# Editing a minibinder against a bacterial START domain protein

The target is a bacterial START domain-containing protein, possibly one domain of a longer chain.

Target sequence: MLANRLRTSLFLLALTPLVSSPANARDWAKDGWEFVSEGNGIKVFLKNYPNSDIKGVAGETLVDASVGKILWILIDHPHKPEWINRFKEAHTIEEIPPSSNIQYSAFELPFPVSDRDFVFRNDFSVDKTIKGVVIDVKSVVDKRQPEKSGTVRGEIVRGKYILIPQGDKTLIQAEYLADPKGSVPAWLINFFQKEWPYKTLDAMRKQLAKPYVKEWDVYTKVLKPELEAAK

Starting minibinder, 85 residues: MSKKEKKLFKKHYELMTKFFAGDEEEQKETIKEILKLFEENPIDEKNRYYRRYKKQVEILKEILEKGEIPSNDEVLEMFEEALYE

Backbone model:
Amino acid sequence: MLANRLRTSLFLLALTPLVSSPANARDWAKDGWEFVSEGNGIKVFLKNYPNSDIKGVAGETLVDASVGKILWILIDHPHKPEWINRFKEAHTIEEIPPSSNIQYSAFELPFPVSDRDFVFRNDFSVDKTIKGVVIDVKSVVDKRQPEKSGTVRGEIVRGKYILIPQGDKTLIQAEYLADPKGSVPAWLINFFQKEWPYKTLDAMRKQLAKPYVKEWDVYTKVLKPELEAAK
Amino acid sequence: MSKKEKKLFKKHYELMTKFFAGDEEEQKETIKEILKLFEENPIDEKNRYYRRYKKQVEILKEILEKGEIPSNDEVLEMFEEALYE
Repeated sequence: MLANRLRTSLFLLALTPLVSSPANARDWAKDGWEFVSEGNGIKVFLKNYPNSDIKGVAGETLVDASVGKILWILIDHPHKPEWINRFKEAHTIEEIPPSSNIQYSAFELPFPVSDRDFVFRNDFSVDKTIKGVVIDVKSVVDKRQPEKSGTVRGEIVRGKYILIPQGDKTLIQAEYLADPKGSVPAWLINFFQKEWPYKTLDAMRKQLAKPYVKEWDVYTKVLKPELEAAK
Repeated sequence: MSKKEKKLFKKHYELMTKFFAGDEEEQKETIKEILKLFEENPIDEKNRYYRRYKKQVEILKEILEKGEIPSNDEVLEMFEEALYE
């Protein structure tokens, strides 16, 4: 892979298109995000928040898939083990029409760190200024999924996906401020901050190429008409 | 889990912190400490961490046997892959 980059770098410089975010996309620097790295078309950012020891993590990439397919893989729990790192289990606690839900997700962590789980609400909407679909994510308390012995209930303070159609492709801008709670060693925190945005977006691109991925019916019926009306 | 197992896992945690902070020679010596800790302190197979702990120690043993210590990120990736086994 690296040797192929060297052999093709001279050739690719002549043919590589300029890649830039559309003007209506989120401007990471304007919003206080620090650029960290870019590789394989995936940009990674970090943000310090006042009164928080936890940093925000974010990534951006262009994928060869529709918005509806991206939304599908995010709610397709049976196939999540194929692409979500550290995956243990997930399910929807409640569907909230027209385009919201409450989900549970659990993750295994390297020994000796306890497993983490989250209960969170997803709100899917169309932003007419961005001309994209937005997913707002926040932890909630739901008595149908109480805390379990041996698993630490984390907190998603804020999560967001912004999905902007770009012809046959979609720009994904994703961010999370998530508190894993409990004791997590510094060496694992450092690993997660570098790993999560890159590996998550890279895995999404690979999952989206699978032939059974379809458009989410809530997207087609509810969000897509509103998105098209915003043109 | 027992008080003895909690103390063992706390010591293992301390050694892993030392491992990730060390240079290559310190990392090799720390793996030897971890292997000794594992051999001297058998754990109950019913402990929920039994398989993860054993697998992590096995990975560290293989690293030491190869004689070259991978980067910290590569070691952590090996630990994460072991979660699915």

The site includes a target loop running from Glu108 to Asp115, acidic at its ends and hydrophobic around Phe111. Nearby lie a helix bearing Trp187, Phe191 and Lys199, and a polar patch around Asn85 and Arg86.

All structures here, and every gain, loss or neutral effect, are computed estimates rather than measurements. Each candidate makes one edit to the parent, the best design so far, and is compared with it.

## The target's Phe111 loop

Problem: p.Arg52Gln, in binder helix 3: keep or toss, binding-wise?

Solution: Toss; predicted binding worsens. Arg52 lies against the target's Glu108 and forms salt bridges with it and Asp115. Glutamine is shorter and uncharged, so it probably cannot replace that pairing, although this candidate has no reliable modelled placement.

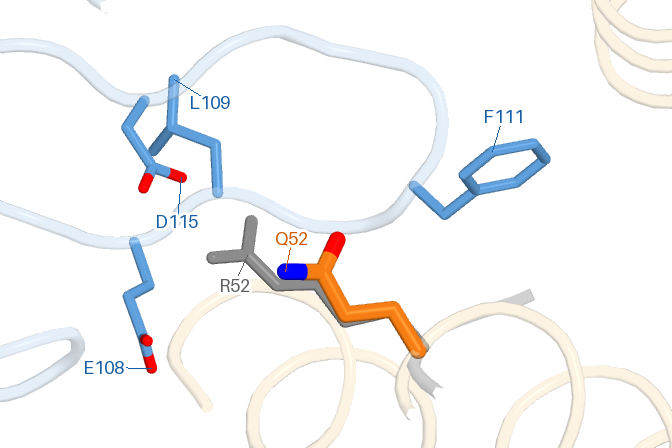
The p.Arg52Gln candidate laid onto the parent's pose, with the old side chain gray, the new one orange, and target Glu108, Leu109, Phe111 and Asp115 blue. In every panel, a dashed line is a polar contact in that particular model; the text goes by what most predictions agree on, which may be fewer bonds.

Problem: With p.His12Ser, in binder helix 1, is binding tightened or loosened?

Solution: Tightened, by the look of the prediction, and this becomes the parent. Histidine touches the target's Phe111, while serine touches Pro112 as well. Binder Phe38 and Ile43 also reach Phe111, and binder Tyr49 shifts its hydrogen bond from target Ser114 to the Asp115 backbone. A small, neutral side chain may let the loop settle closer.

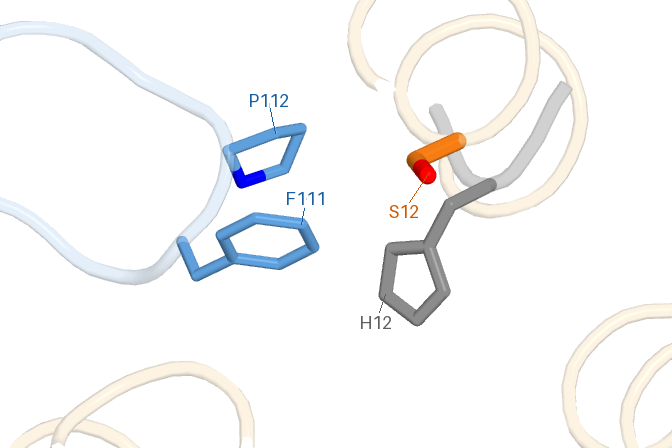
The p.His12Ser edit beside target Phe111 and Pro112.

## The target's aromatic helix and polar patch

Problem: Is p.Thr17Asn, in binder helix 1, a gain, a loss or neutral for binding?

Solution: A predicted gain, and it is carried forward. Asparagine keeps threonine's hydrogen bond to target Trp187 but gives up the packing against it. Elsewhere, binder Glu77 gains a salt bridge to target Lys199, and binder Arg48 loses a hydrogen bond to the target's Gly150 backbone. These mixed changes do not clearly explain the gain.

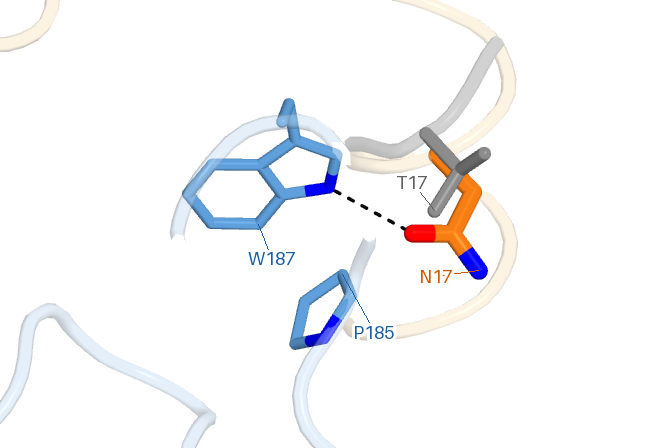
The p.Thr17Asn edit beside target Pro185 and Trp187.

Problem: If the parent acquires p.Glu80Trp, in helix 4, which direction does binding move?

Solution: Steeply downward, the prediction says, so the parent stays. Glu80 hydrogen-bonds to target Asn85 and forms salt bridges with Arg86 and Lys199. Tryptophan instead lies against the target's Arg86, Pro110, Leu188, Phe191 and Phe192. Broader hydrophobic contact apparently cannot repay the loss of an acid between basic residues.

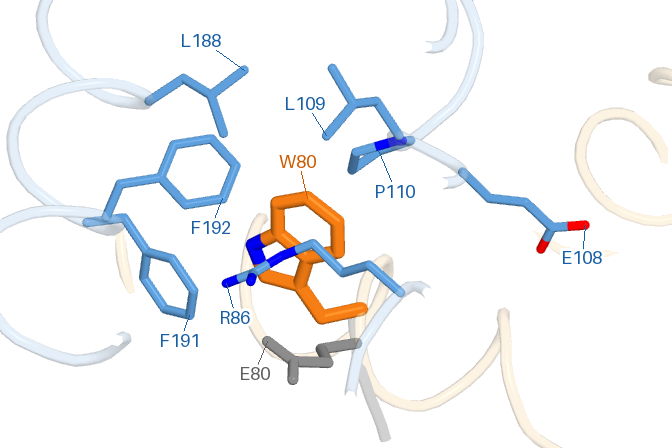
The p.Glu80Trp edit among target Arg86, Pro110, Leu188, Phe191 and Phe192.

## The flanks of the Phe111 loop

Problem: p.Arg48Leu, in the binder loop before helix 3: keep or toss?

Solution: Toss; computed binding worsens. Arg48 forms a salt bridge with target Asp115, while sitting near the like-charged Lys88. Leucine only grazes Lys88. A nonpolar side chain plausibly has little to offer this patch of mixed charges.

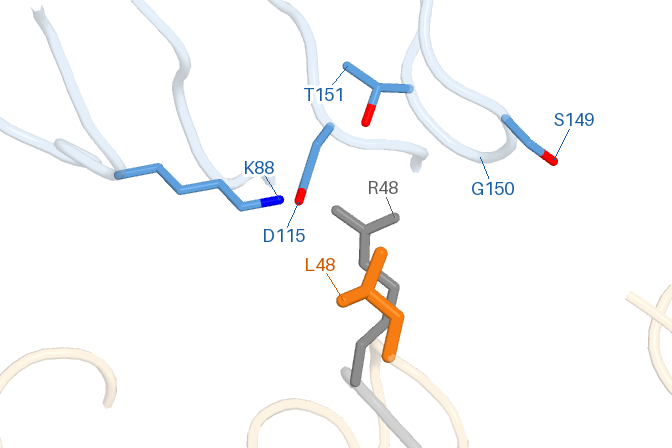
The p.Arg48Leu edit near target Lys88, Asp115 and Ser149 to Thr151.

Problem: Does p.Tyr13Trp, in binder helix 1, tighten or loosen binding?

Solution: Seemingly neither, as modelled, and the parent keeps tyrosine. Both rings rest on target Pro112 and Pro185. Tryptophan trades a hydrogen bond to the target's Ser183 backbone for packing against Ser183 and Val113, and the changes may roughly cancel.

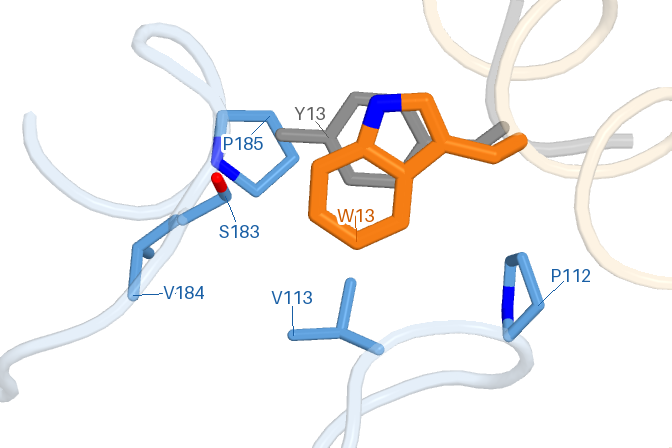
The p.Tyr13Trp edit with target Pro112, Val113 and Ser183 to Pro185.

## Between target Arg86 and Lys199

Problem: How should p.Glu80Arg, in binder helix 4, be labelled: gain, loss or neutral?

Solution: A large predicted loss, and the edit is dropped. Glutamate pairs with the target's Arg86 and Lys199, whereas arginine would bring another positive charge between them. Repulsion is a likely cause, but the candidate's bound arrangement is too uncertain to show it.

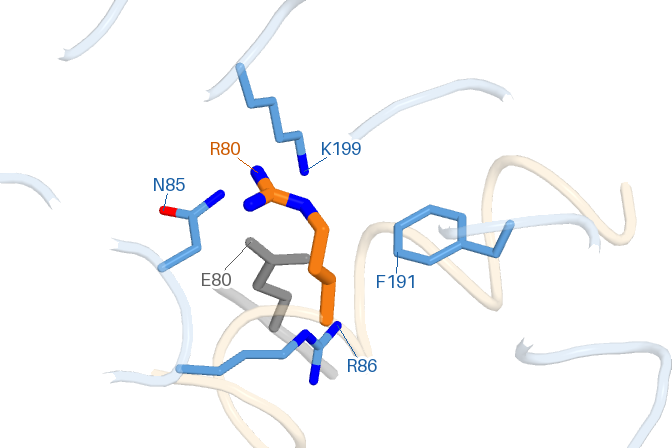
The p.Glu80Arg candidate overlaid on the parent's pose, with target Asn85, Arg86, Phe191 and Lys199.

## Around target Phe111

Problem: Suppose the parent acquires p.Ile43Leu, in the loop after helix 2. Which way does binding move?

Solution: Upward, by prediction, making this the new parent. Isoleucine rests against target Phe111, which leucine only brushes, while binder Tyr49 gains packing with target Ser114 and Asp115. The benefit may be indirect, with the differently branched side chain letting its neighbours fit better.

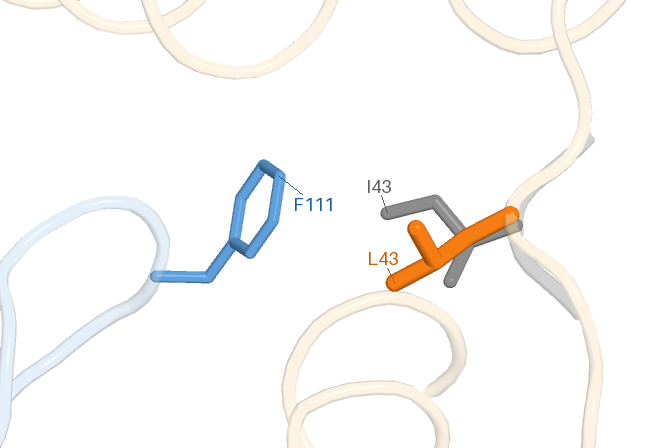
The p.Ile43Leu edit beside target Phe111.

Problem: p.Gln56Asn, in binder helix 3: keep or toss, binding-wise?

Solution: Toss; binding is expected to worsen. Both amides hydrogen-bond to the target's Phe111 backbone, but asparagine, one methylene shorter, loses glutamine's packing against Pro110 and Phe111. Binder Glu80 also loses packing with target Asn85. A new hydrogen bond from binder Arg48 to the target's Gly150 backbone apparently does not compensate.

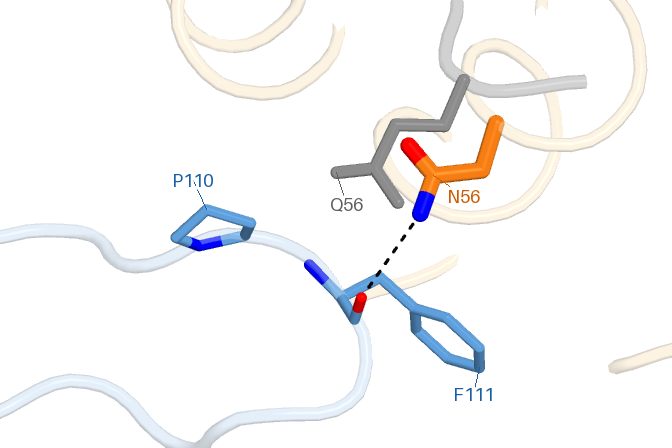
The p.Gln56Asn edit beside target Pro110 and Phe111.

Problem: With p.Arg52Tyr, in binder helix 3, is binding tightened or loosened?

Solution: Greatly loosened, going by the prediction, so arginine stays. In this parent it touches target Glu108, hydrogen-bonds to the Leu109 backbone and pairs with Asp115. The tyrosine candidate cannot be placed with confidence. Together with the glutamine result, this suggests a need for a long, positive side chain.

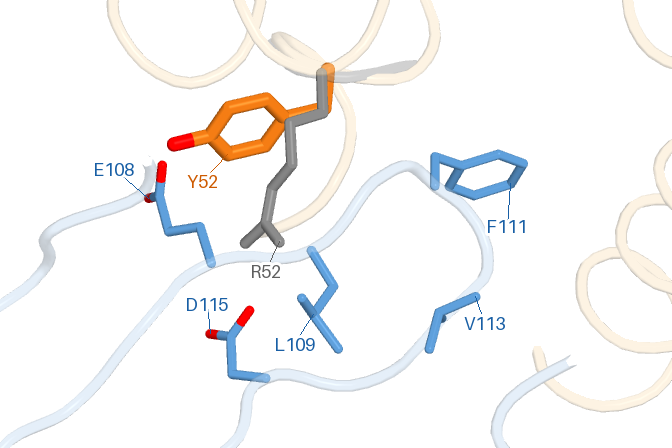
The p.Arg52Tyr candidate overlaid on the parent's pose, with target Glu108, Leu109, Phe111, Val113 and Asp115.

## Around target Asn85

Problem: Does p.Glu80Asp, in binder helix 4, count as gain, loss or neutral?

Solution: Neutral, as computed, and the parent retains glutamate. Aspartate keeps the hydrogen bond to target Asn85 and the salt bridges to Arg86 and Lys199. It loses packing against Asn85 and Arg86, as binder Asp73 does against target Phe191. Set beside tryptophan and arginine, it suggests that negative charge matters more here than length.

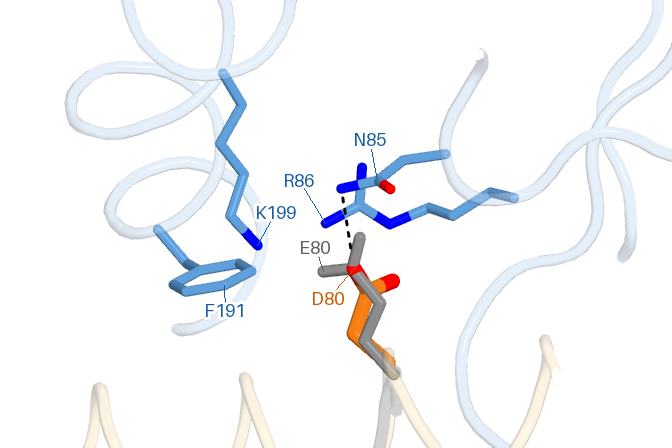
The p.Glu80Asp edit with target Asn85, Arg86, Phe191 and Lys199.

Problem: If the parent takes on p.Tyr84Asn, at the end of helix 4, where does binding go?

Solution: Upward, in the model, and the edit joins the parent. Asparagine preserves tyrosine's contact with target Asn85 and its hydrogen bond to the Arg86 backbone, and adds a hydrogen bond to Asn85. Binder Leu83 now meets target Arg86 and Glu108, and binder Arg52 meets Phe111, though binder Glu80 loses packing with Arg86. A compact amide seems to suit this polar patch.

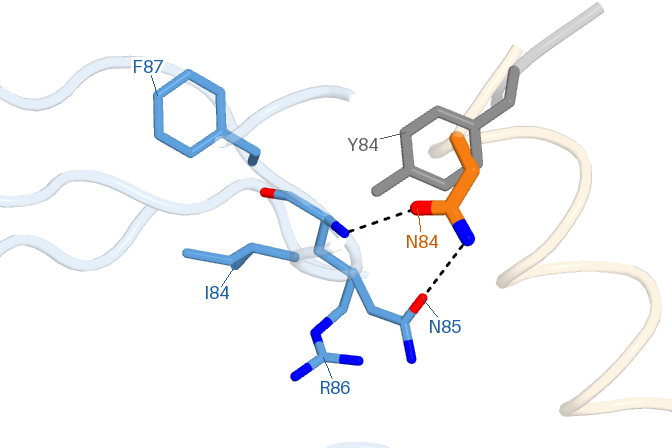
The p.Tyr84Asn edit beside target Ile84, Asn85, Arg86 and Phe87.

## Between target Lys88 and Asp115

Problem: p.Arg48Glu, in the binder loop before helix 3: keep or toss?

Solution: Either. Predicted binding is about the same, and the parent keeps arginine. Arg48 pairs with target Asp115 and hydrogen-bonds to Thr151, but lies near positive Lys88. Glutamate reverses this, pairing with Lys88 while lying near negative Asp115. Either charge finds a partner, which may be what leucine lacks.

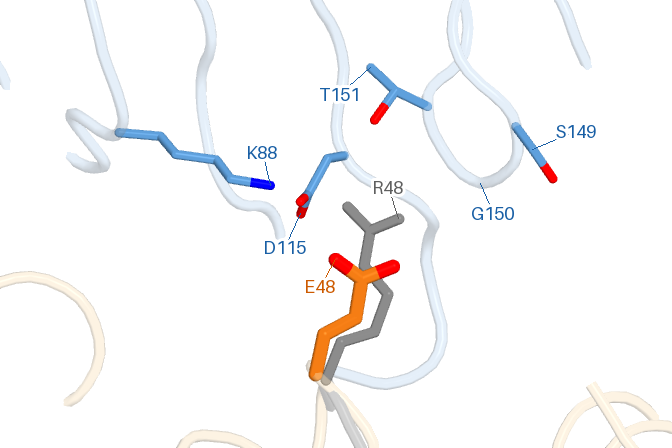
The p.Arg48Glu edit near target Lys88, Asp115 and Ser149 to Thr151.

## The face of binder helix 1

Problem: With p.Ser12Asp, is binding to the target tightened or loosened?

Solution: Sharply loosened, by prediction, and serine stays. Ser12 sits against target Pro112, while the aspartate candidate yields no dependable bound structure. A charge beside this hydrophobic stretch probably pays a heavy price for shedding its water.

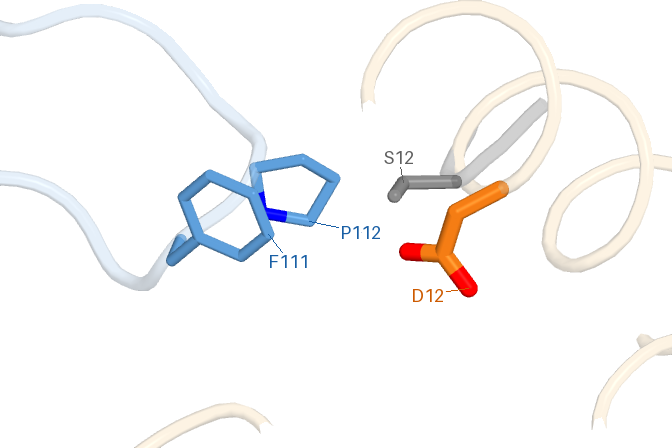
The p.Ser12Asp edit with target Phe111 and Pro112.

Problem: Which label fits p.Asn17Trp with respect to binding: gain, loss or neutral?

Solution: Loss, and a large one as computed, so the parent stands. Asn17 hydrogen-bonds to target Trp187. The candidate's placement is unresolved, but tryptophan may be too bulky for a spot that accommodates threonine and asparagine.

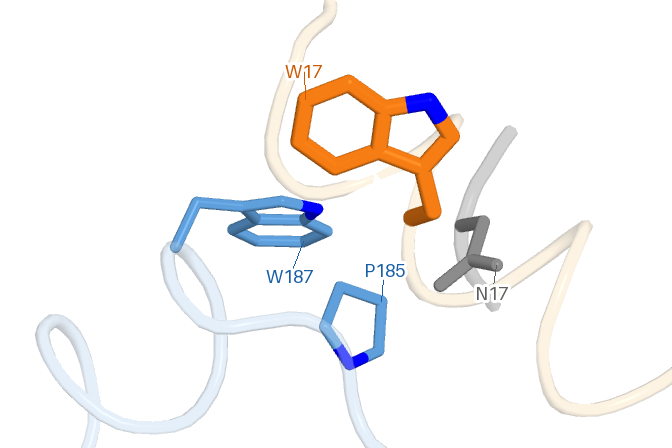
The p.Asn17Trp edit with target Pro185 and Trp187.

## The whole interface

The best design carries p.His12Ser, p.Thr17Asn, p.Ile43Leu and p.Tyr84Asn. It is predicted to be far better than the start, and its interface is modelled with confidence.

Final sequence: MSKKEKKLFKKSYELMNKFFAGDEEEQKETIKEILKLFEENPLDEKNRYYRRYKKQVEILKEILEKGEIPSNDEVLEMFEEALNE

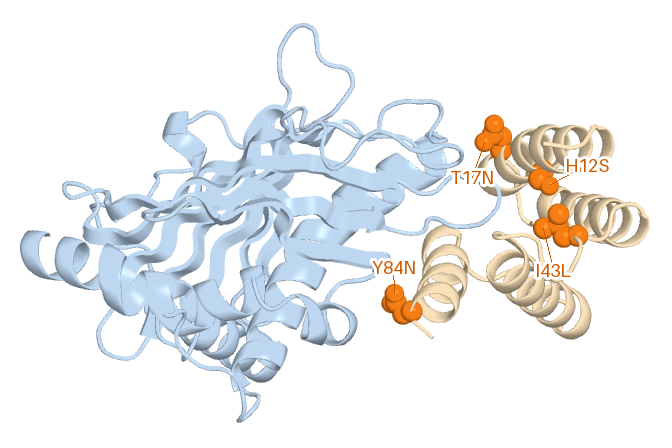
The final complex, with the target pale blue, the binder pale orange and side chains that differ from the start as orange spheres.

The predictions favor a binder that surrounds the target's Phe111 with aromatic rings, here Phe9, Phe38, Tyr49 and Tyr53, and covers target Trp187 and Phe191 with hydrophobic residues, here Met16, Phe20 and Leu76. These positions go unedited, so their roles rest on modelled contacts alone.

Among the edited binder positions, the predictions favor arginine at 52, facing target Glu108 and Asp115, and an acid at 80, facing target Arg86 and Lys199. They also prefer glutamine's reach at 56, a small neutral residue at 12, asparagine at 17 and 84, and leucine at 43. Position 13 accepts tyrosine or tryptophan, and position 48 accepts either charge.

They argue against removing the charge at 52, removing or reversing it at 80, shortening the side chain at 56, or placing an acid at 12, a bulky ring at 17 or leucine at 48.